Shaping a minibinder against cyanoglobin HbN

A histidine, its polar ring set among largely hydrophobic side chains, was the most distinctive residue of the binding site on cyanoglobin, the hemoglobin-like protein HbN of Caenispirillum salinarum. The binder was a 75-residue minibinder with three helices.

Target sequence: MDTLYARLGGPAAVARLVFDFYDRVLKHERLAAFFATTDMARLVDHQARFLGSVMGGPAAQSDGRLREVHAGLDIRPEDFDAMLGLLQEALQAHAVAPADVEHVMAEMRRRRPLIVRARETSPSR

Starting binder sequence: MKLTKKEKKERRKKMRKELRKKFSKAAKALEKGNFEAFEKIMQEAYEEMKKQEGSGYFPFLFLFIYLLFVILYAR

Co-folded model of the target and the binder:
């Protein structure tokens, strides 16, 4: 079975990609300002619990728990979409095939409604 | 905390080096299907990020990084 991580070049290549994405987020002015002003320290426990359930917990409750865990987060659609843009840039910078880029982007977008707080939408995005 | 611009850059450089090591270990754990090790390593990475950047940076960025790993290693 040909997996995405194998096409990327295995664990070392994945780590380089993930770190490059992290670095791009840290340099992004709008996202950096958002992170600097938000007190999210306590939300780590909720994220870790959610991520554990996605990886090994009951799958039927993952979507509900994702929304429930993030209910206290102020993750705006534009913040999610900006992060996605930086992810796309990192994937492309690491020569990830266009079909694989689209696959990753689609999988992230599929989870958008579970992560982004439901509030009024801006028509421009 | 009263770090100069140079001292902040040095702390970030050290954190980046440590995070790269942890991401490599996390990727290896996922390759082996050891999800418990992956989660522990990622929790440790989060704690390092929190130490260096203070509050606020990290659940959202961390969520994306975690999901990216999950998507990349999905079967």
């Amino acid at each position: 079975m040909d997996t995405l991580y194998a096409r990327l070049g295995g664990p070392a290549a994945v780590a380089r990609l993930v770190f490059d994405f992290y670095d791009r987020v840290l340099k992004h002015e709008r996202l950096a300002a958002f992170f600097a002003t938000t007190d999210m320290a306590r939300l780590v426990d909720h994220q870790a619990r959610f991520l554990g359930s996605v990886m090994g917990g009951p799958a039927a409750q993952s979507d509900g728990r994702l929304r429930e865990v993030h209910a206290g987060l102020d993750i705006r659609p534009e913040d999610f979409d900006a992060m996605l843009g930086l992810l796309q840039e990192a994937l492309q910078a690491h020569a990830v095939a266009p079909a694989d880029v689209e696959h990753v982007m689609a999988e992230m977008r599929r989870r958008r409604p579970l992560i982004v707080r439901a509030r009024e939408t801006s028509p421009s995005r | 905390m009263k770090l100069t611009k140079k001292e902040k850059k040095e702390r970030r450089k050290k954190m980046r080096k440590e995070l790269r090591k942890k991401f490599s270990k996390a990727a290896k754990a996922l390759e082996k299907g050891n999800f418990e090790a992956f989660e522990k390593i990622m929790q440790e990475a989060y704690e390092e990020m929190k130490k260096q950047e203070g509050s606020g940076y990290f659940p959202f960025l961390f969520l994306f990084i975690y999901l990216l790993f999950v998507i990349l290693y999905a079967r």

All structures and binding effects described here were calculated, and only experiments could confirm them. Each design was built on the current lead, initially the starting binder, and compared with it. Substituted residues belong to the binder, and the residues they touch belong to the target.

The first design put tyrosine in place of Pro59, which lay in helix 3 against Met40 and Gln47. It was predicted to bind more tightly and became the current lead. The tyrosine rested on Val44 and Phe50 and hydrogen-bonded to His70, the site's distinctive histidine. A ring tipped with a hydroxyl probably suited this mix of greasy and polar neighbors.

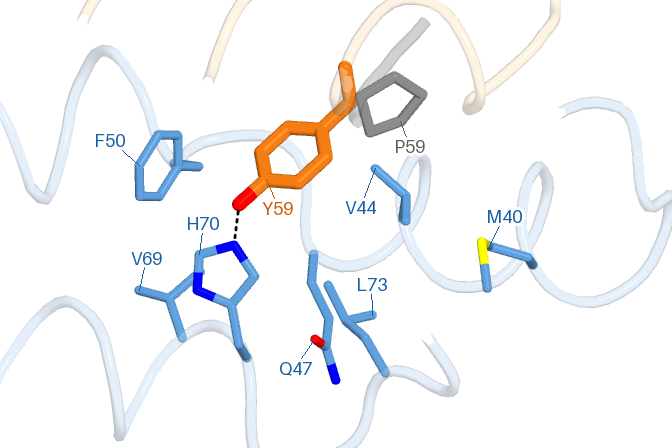
Tyrosine (orange) in place of Pro59 (gray), with target residues in blue, including Val44, Phe50 and His70. Here and below, any dashes link polar atoms that lie close in one sampled model; some don't hold up in repeat predictions, and the text doesn't count them.

Next came asparagine in place of Leu72, which sat late in helix 3, touching Leu4, Leu8 and Val14 and sharing a backbone hydrogen bond with Tyr5. The design scored far below the current lead, and no reliable binding pose emerged. An amide was probably a poor substitute for leucine in this hydrocarbon pocket.

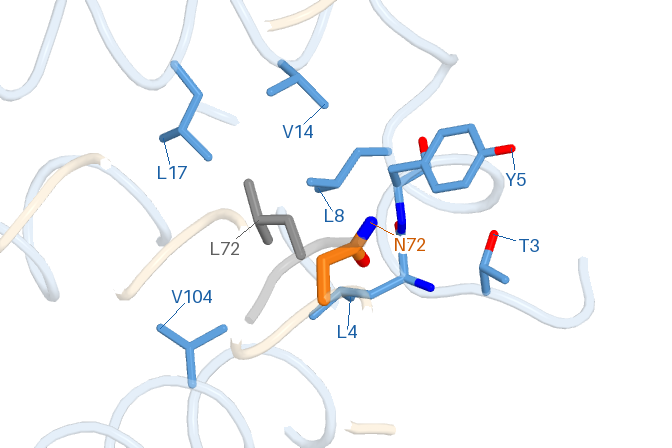
Asparagine in place of Leu72, overlaid on the earlier pose near the target's Leu4, Leu8 and Val14.

Tyrosine in place of Phe23 altered a helix 1 ring that lay against Val18, Phe19 and Tyr22. This design underperformed badly in silico and could not be placed confidently on the target. The only addition was a hydroxyl, which may have lacked room or a hydrogen-bonding partner.

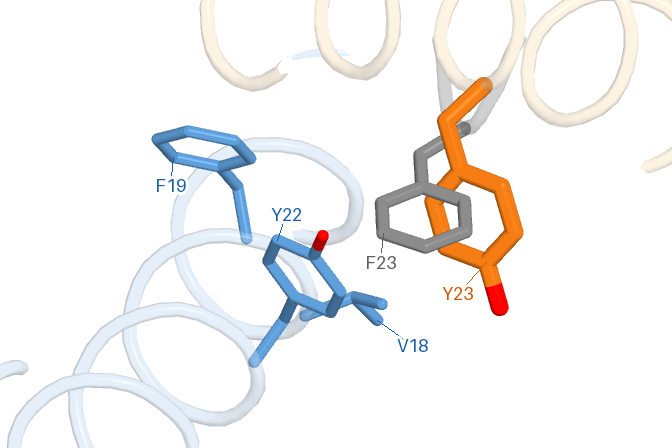
Tyrosine in place of Phe23, overlaid on the earlier pose beside the target's Val18, Phe19 and Tyr22.

The following design combined alanine in place of Arg20, methionine in place of Glu39 and isoleucine in place of Tyr66. Arg20 had touched Phe19, the other two had touched Met55, and Glu39 had also hydrogen-bonded to the backbone of Gly57. Predicted binding was far weaker, with no dependable pose. Each helix had changed, so no single cause could be identified.

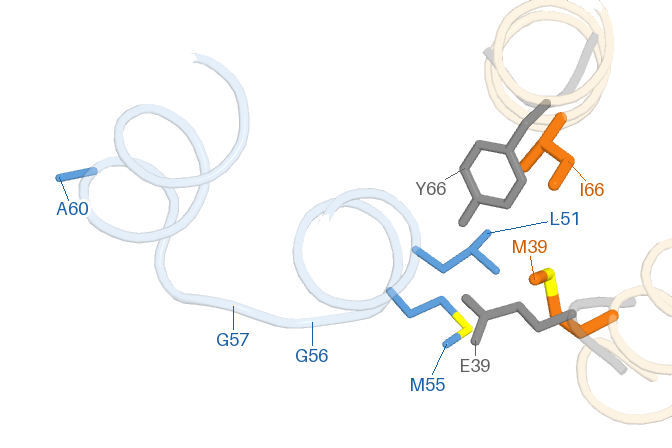
Methionine in place of Glu39 and isoleucine in place of Tyr66, near the target's Met55 and Gly57.

Glutamine in place of Leu67 changed a helix 3 residue nestled against Met108 and Arg111. The design scored below the current lead. Glutamine kept both neighbors and added a hydrogen bond to Arg111, but that bond probably did not repay the loss of leucine's close nonpolar fit.

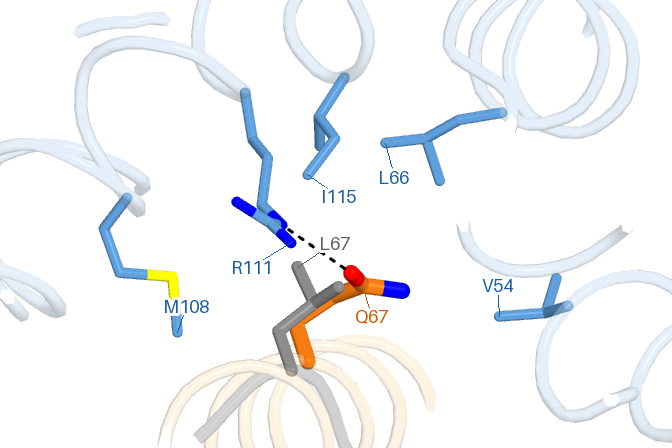
Glutamine in place of Leu67, beside the target's Met108 and Arg111.

Isoleucine in place of Leu19 was then paired with phenylalanine in place of Tyr73. Leu19, in helix 1, had contacted Tyr22, while Tyr73, in helix 3, had contacted Tyr5 and Val14. The pair outperformed the current lead in silico and was carried forward. Both kept their partners, with isoleucine also reaching Phe19 and phenylalanine reaching Pro11. Broader hydrophobic contact was a plausible reason, though this design alone could not divide the credit.

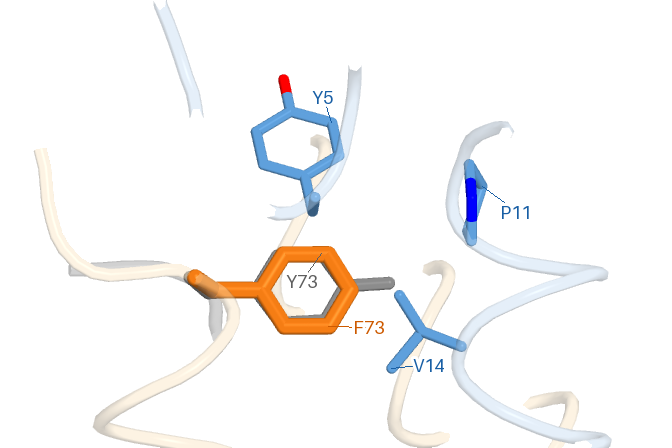
Phenylalanine in place of Tyr73, with the target's Tyr5, Pro11 and Val14.

Another design had leucine in place of Tyr46, asparagine in place of Leu63 and tyrosine in place of Leu72. Tyr46 had no consistent partner, Leu63 met His70 and Ile115, and Leu72 occupied its pocket by Leu4, Leu8 and Val14. It was predicted to bind much more weakly, and its pose was uncertain. Tyrosine may have been too bulky for that pocket, although the other substitutions could also have contributed.

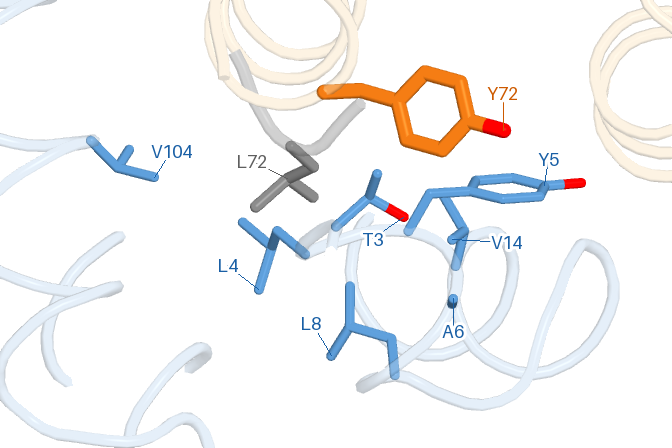
Tyrosine in place of Leu72, among the target's Leu4, Tyr5, Leu8 and Val14.

Tyrosine in place of Arg16 came with glutamate in place of Tyr46. Arg16, in helix 1, had leaned on Phe19 and formed a salt bridge with Asp23, whereas Tyr46 had no lasting contact. The result scored far below the current lead and gave no trustworthy pose. Losing the salt bridge was one possible cause.

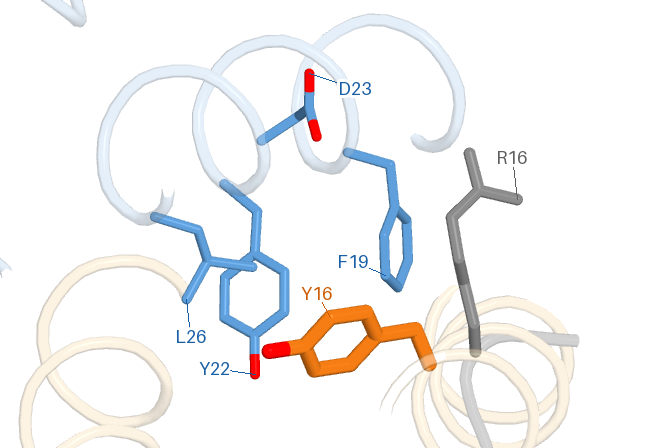
Tyrosine in place of Arg16, near the target's Phe19 and Asp23.

Helix 3 then received methionine in place of both Ile65, which touched Val18, Phe21 and Tyr22, and Leu67, which touched Met108 and Arg111. In silico, the design underperformed by a wide margin. The methionines retained these partners, and the one at 67 added Ile115. Elsewhere, the binder's Tyr59 lost Val44 and its Leu63 lost His70, while other contacts formed. The contacts did not clearly explain so large a drop, though flexible side chains generally cost more to hold in place.

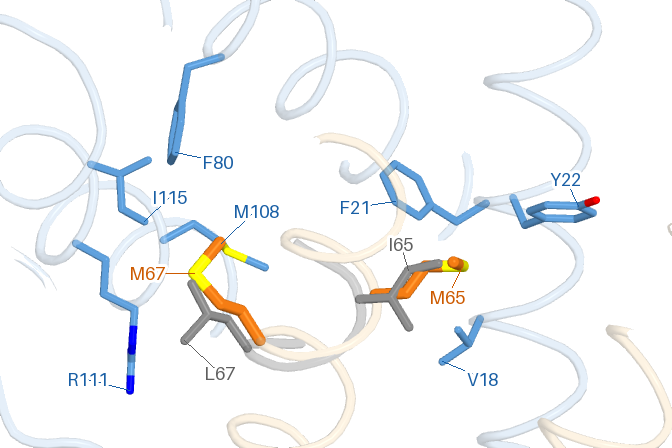
Methionine in place of Ile65 and Leu67, with the target's Val18, Phe21, Tyr22, Met108 and Arg111.

Serine in place of Ala27 added a hydroxyl where helix 1 met Pro11. The design scored about level with the current lead, which was retained. Serine hydrogen-bonded to the backbone of Pro11 and touched Ala15, gains that perhaps only offset the cost of shedding water.

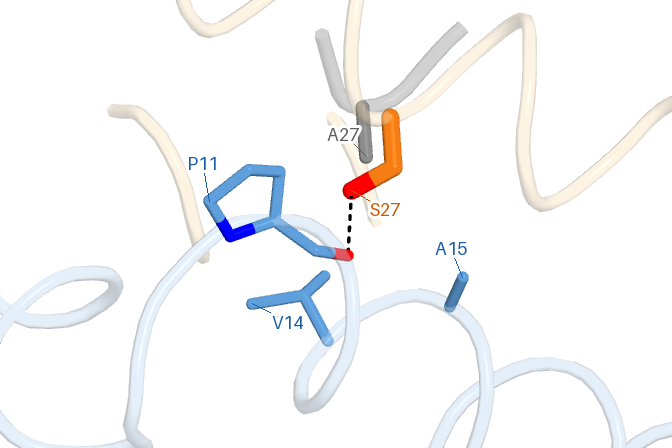
Serine in place of Ala27, beside the target's Pro11 and Ala15.

Leucine in place of Glu31 was tried with isoleucine in place of Leu68. Glu31 had rested on Tyr5 and Pro11, and Leu68 on Val18 and Leu87. This combination was predicted to bind far more weakly. The new leucine kept glutamate's partners, isoleucine exchanged Val18 for Phe21, and the binder's Phe73 lost Pro11 and Val14. One or both substitutions may have unsettled the end of helix 3.

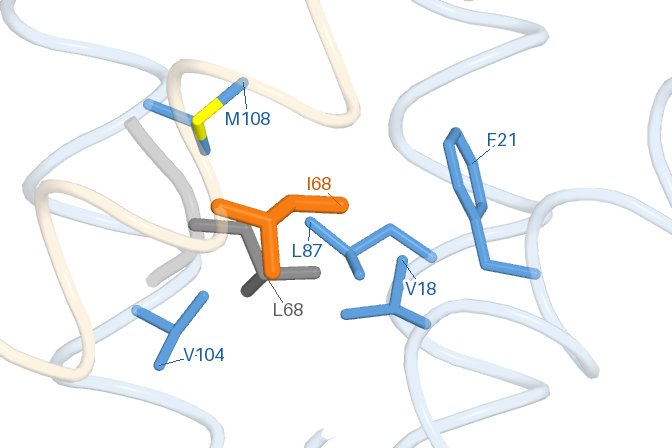
Isoleucine in place of Leu68, with the target's Val18, Phe21 and Leu87.

Leucine in place of Ile19, which touched Phe19 and Tyr22, restored the starting residue. The design underperformed in silico. Leucine reached only Tyr22, and the binder's Tyr59 and Phe73 lost Val44 and Pro11, respectively. This isolated a benefit of isoleucine, probably because its branching let it meet both target rings.

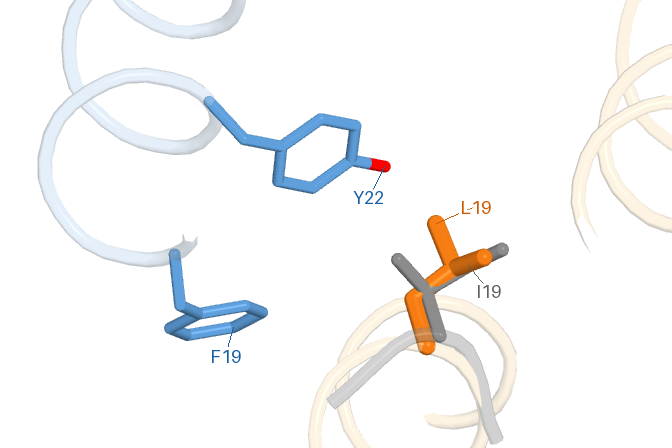
Leucine in place of Ile19, next to the target's Phe19 and Tyr22.

The next design carried glycine in place of Phe62, aspartate in place of Phe64 and isoleucine in place of Leu67. Phe62 had only grazed Tyr22, Phe64 had been surrounded by Phe21, Phe80, Met83, Leu84 and Met108, and Leu67 had met Met108 and Arg111. It scored far below the current lead, without a credible pose. A charge in that hydrophobic pocket was a likely cause, and glycine may also have weakened the helix.

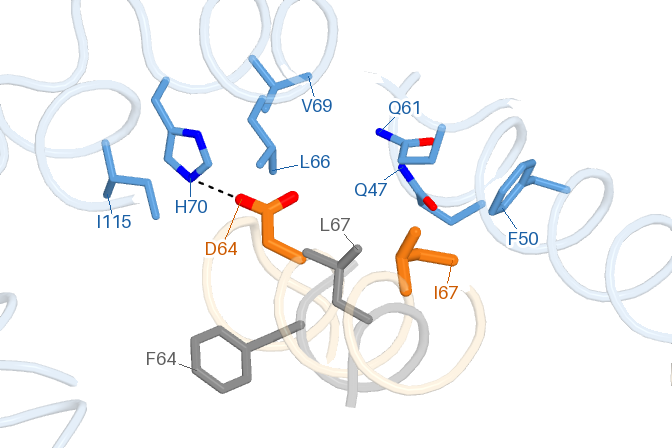
Aspartate in place of Phe64 and isoleucine in place of Leu67, with the target's Phe50, His70 and Ile115.

Isoleucine in place of Lys50 changed a helix 2 residue with no regular target partner. Predicted binding was essentially unchanged, and the current lead stayed. Isoleucine found no steady partner either, which probably explained the indifference.

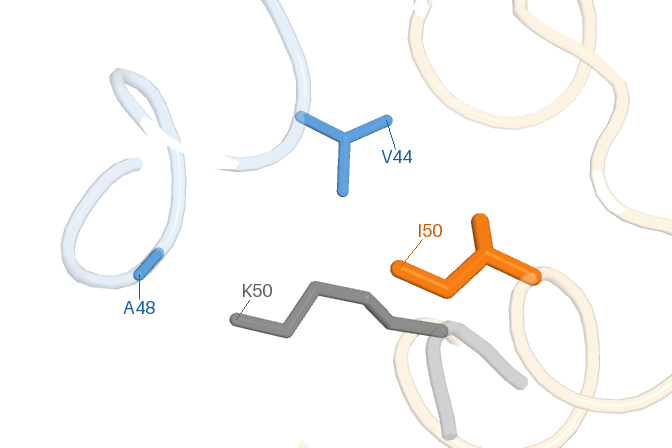
Isoleucine in place of Lys50, with the target's Val44 and Ala48.

Tryptophan in place of Arg16 accompanied isoleucine in place of Glu39. Arg16 had contacted Phe19 and paired with Asp23, while Glu39 only brushed Met55 and Gly56. The design underperformed severely in silico, and its placement was unresolved. Again an aromatic ring could not supply arginine's salt bridge, though the effect at 16 was not isolated.

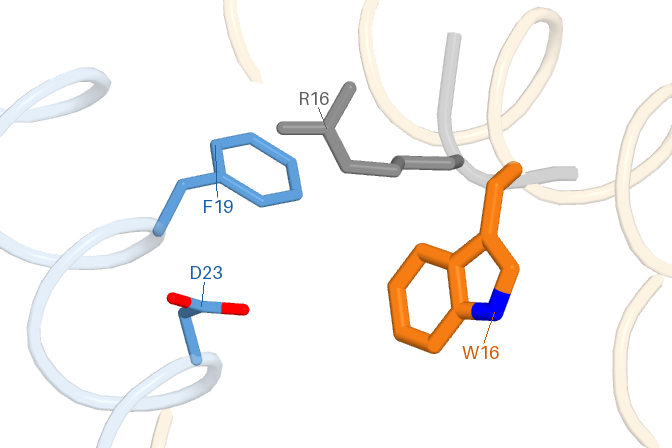
Tryptophan in place of Arg16, near the target's Phe19 and Asp23.

Alanine in place of Phe35, arginine in place of Leu61 and glutamate in place of Arg75 were made together. Phe35 and Arg75 had made only glancing contact with Gly57 and Thr3, respectively, while Leu61 lay against Tyr22, Val25 and Leu26. The design was predicted to bind more weakly. Alanine and glutamate had no stable contacts, and arginine kept Val25 and Leu26 but lost Tyr22. Its charge may have been unwelcome on this nonpolar patch.

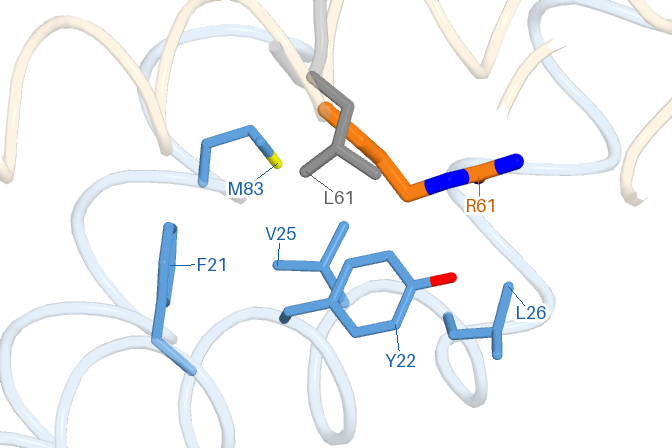
Arginine in place of Leu61, with the target's Tyr22, Val25 and Leu26.

Proline in place of Gly56, leucine in place of Tyr57 and arginine in place of Tyr66 all fell in helix 3. Gly56 had skimmed Ala41, Tyr57 had touched Ala32 and Phe35, and Tyr66 had touched Met55. This design scored above the current lead and replaced it. Proline met Thr38, leucine settled among Val25, Leu31, Phe34 and Phe35, and arginine kept Met55, although the binder's Phe60 lost Asp79, Phe80 and Met83. Proline may have steadied the helix start and leucine may have fitted its hydrophobic neighbors better, but no substitution could be credited alone.

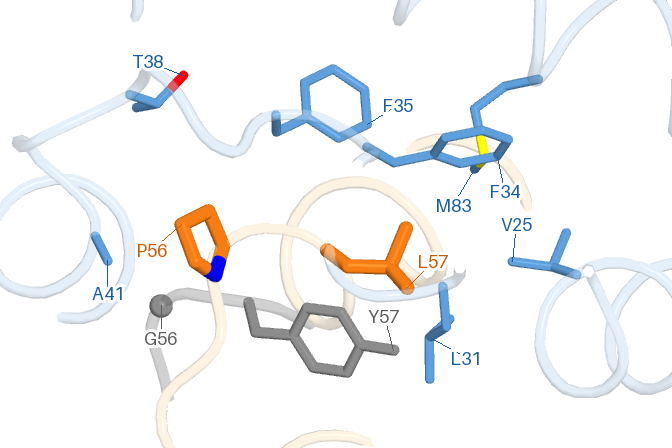
Leucine in place of Tyr57 and proline in place of Gly56, with the target's Val25, Leu31, Phe34, Phe35 and Thr38.

That design was the best overall and was predicted to bind far more tightly than the starting binder, with a confidently modelled interface. It carried Ile19, Pro56, Leu57, Tyr59, Arg66 and Phe73.

Final binder sequence: MKLTKKEKKERRKKMRKEIRKKFSKAAKALEKGNFEAFEKIMQEAYEEMKKQEGSPLFYFLFLFIRLLFVILFAR

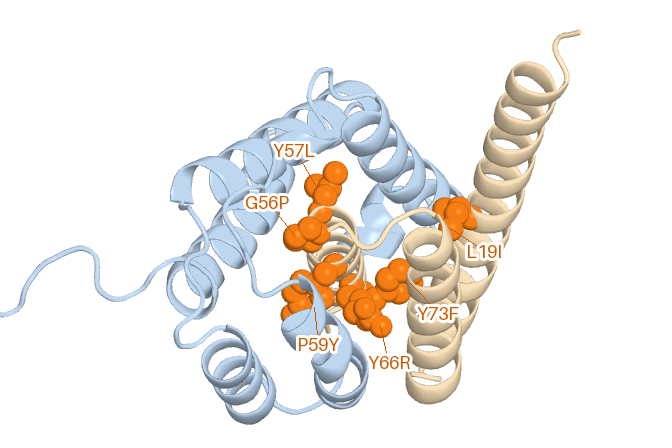
The final complex, with the target pale blue, the binder pale orange and the side chains that differ from the start as orange spheres.

For this target, the predictions favored a largely hydrophobic helix 3, supported by helix 1. Single substitutions argued for tyrosine at binder position 59, bonding to the target's His70, for isoleucine at 19 and phenylalanine at 23 by the target's Phe19 and Tyr22, and for leucine at 67 and 72. Combined substitutions gave less certain support to Arg16 opposite the target's Asp23, to the binder's nonpolar Leu57, Leu61, Phe64, Ile65, Leu68 and Phe73, and to its Pro56. Positions 27 and 50 tolerated the changes tried. The predictions disfavored polar or charged groups in the hydrophobic pockets, even an added hydroxyl at 23, and a new hydrogen bond did not by itself guarantee a better design.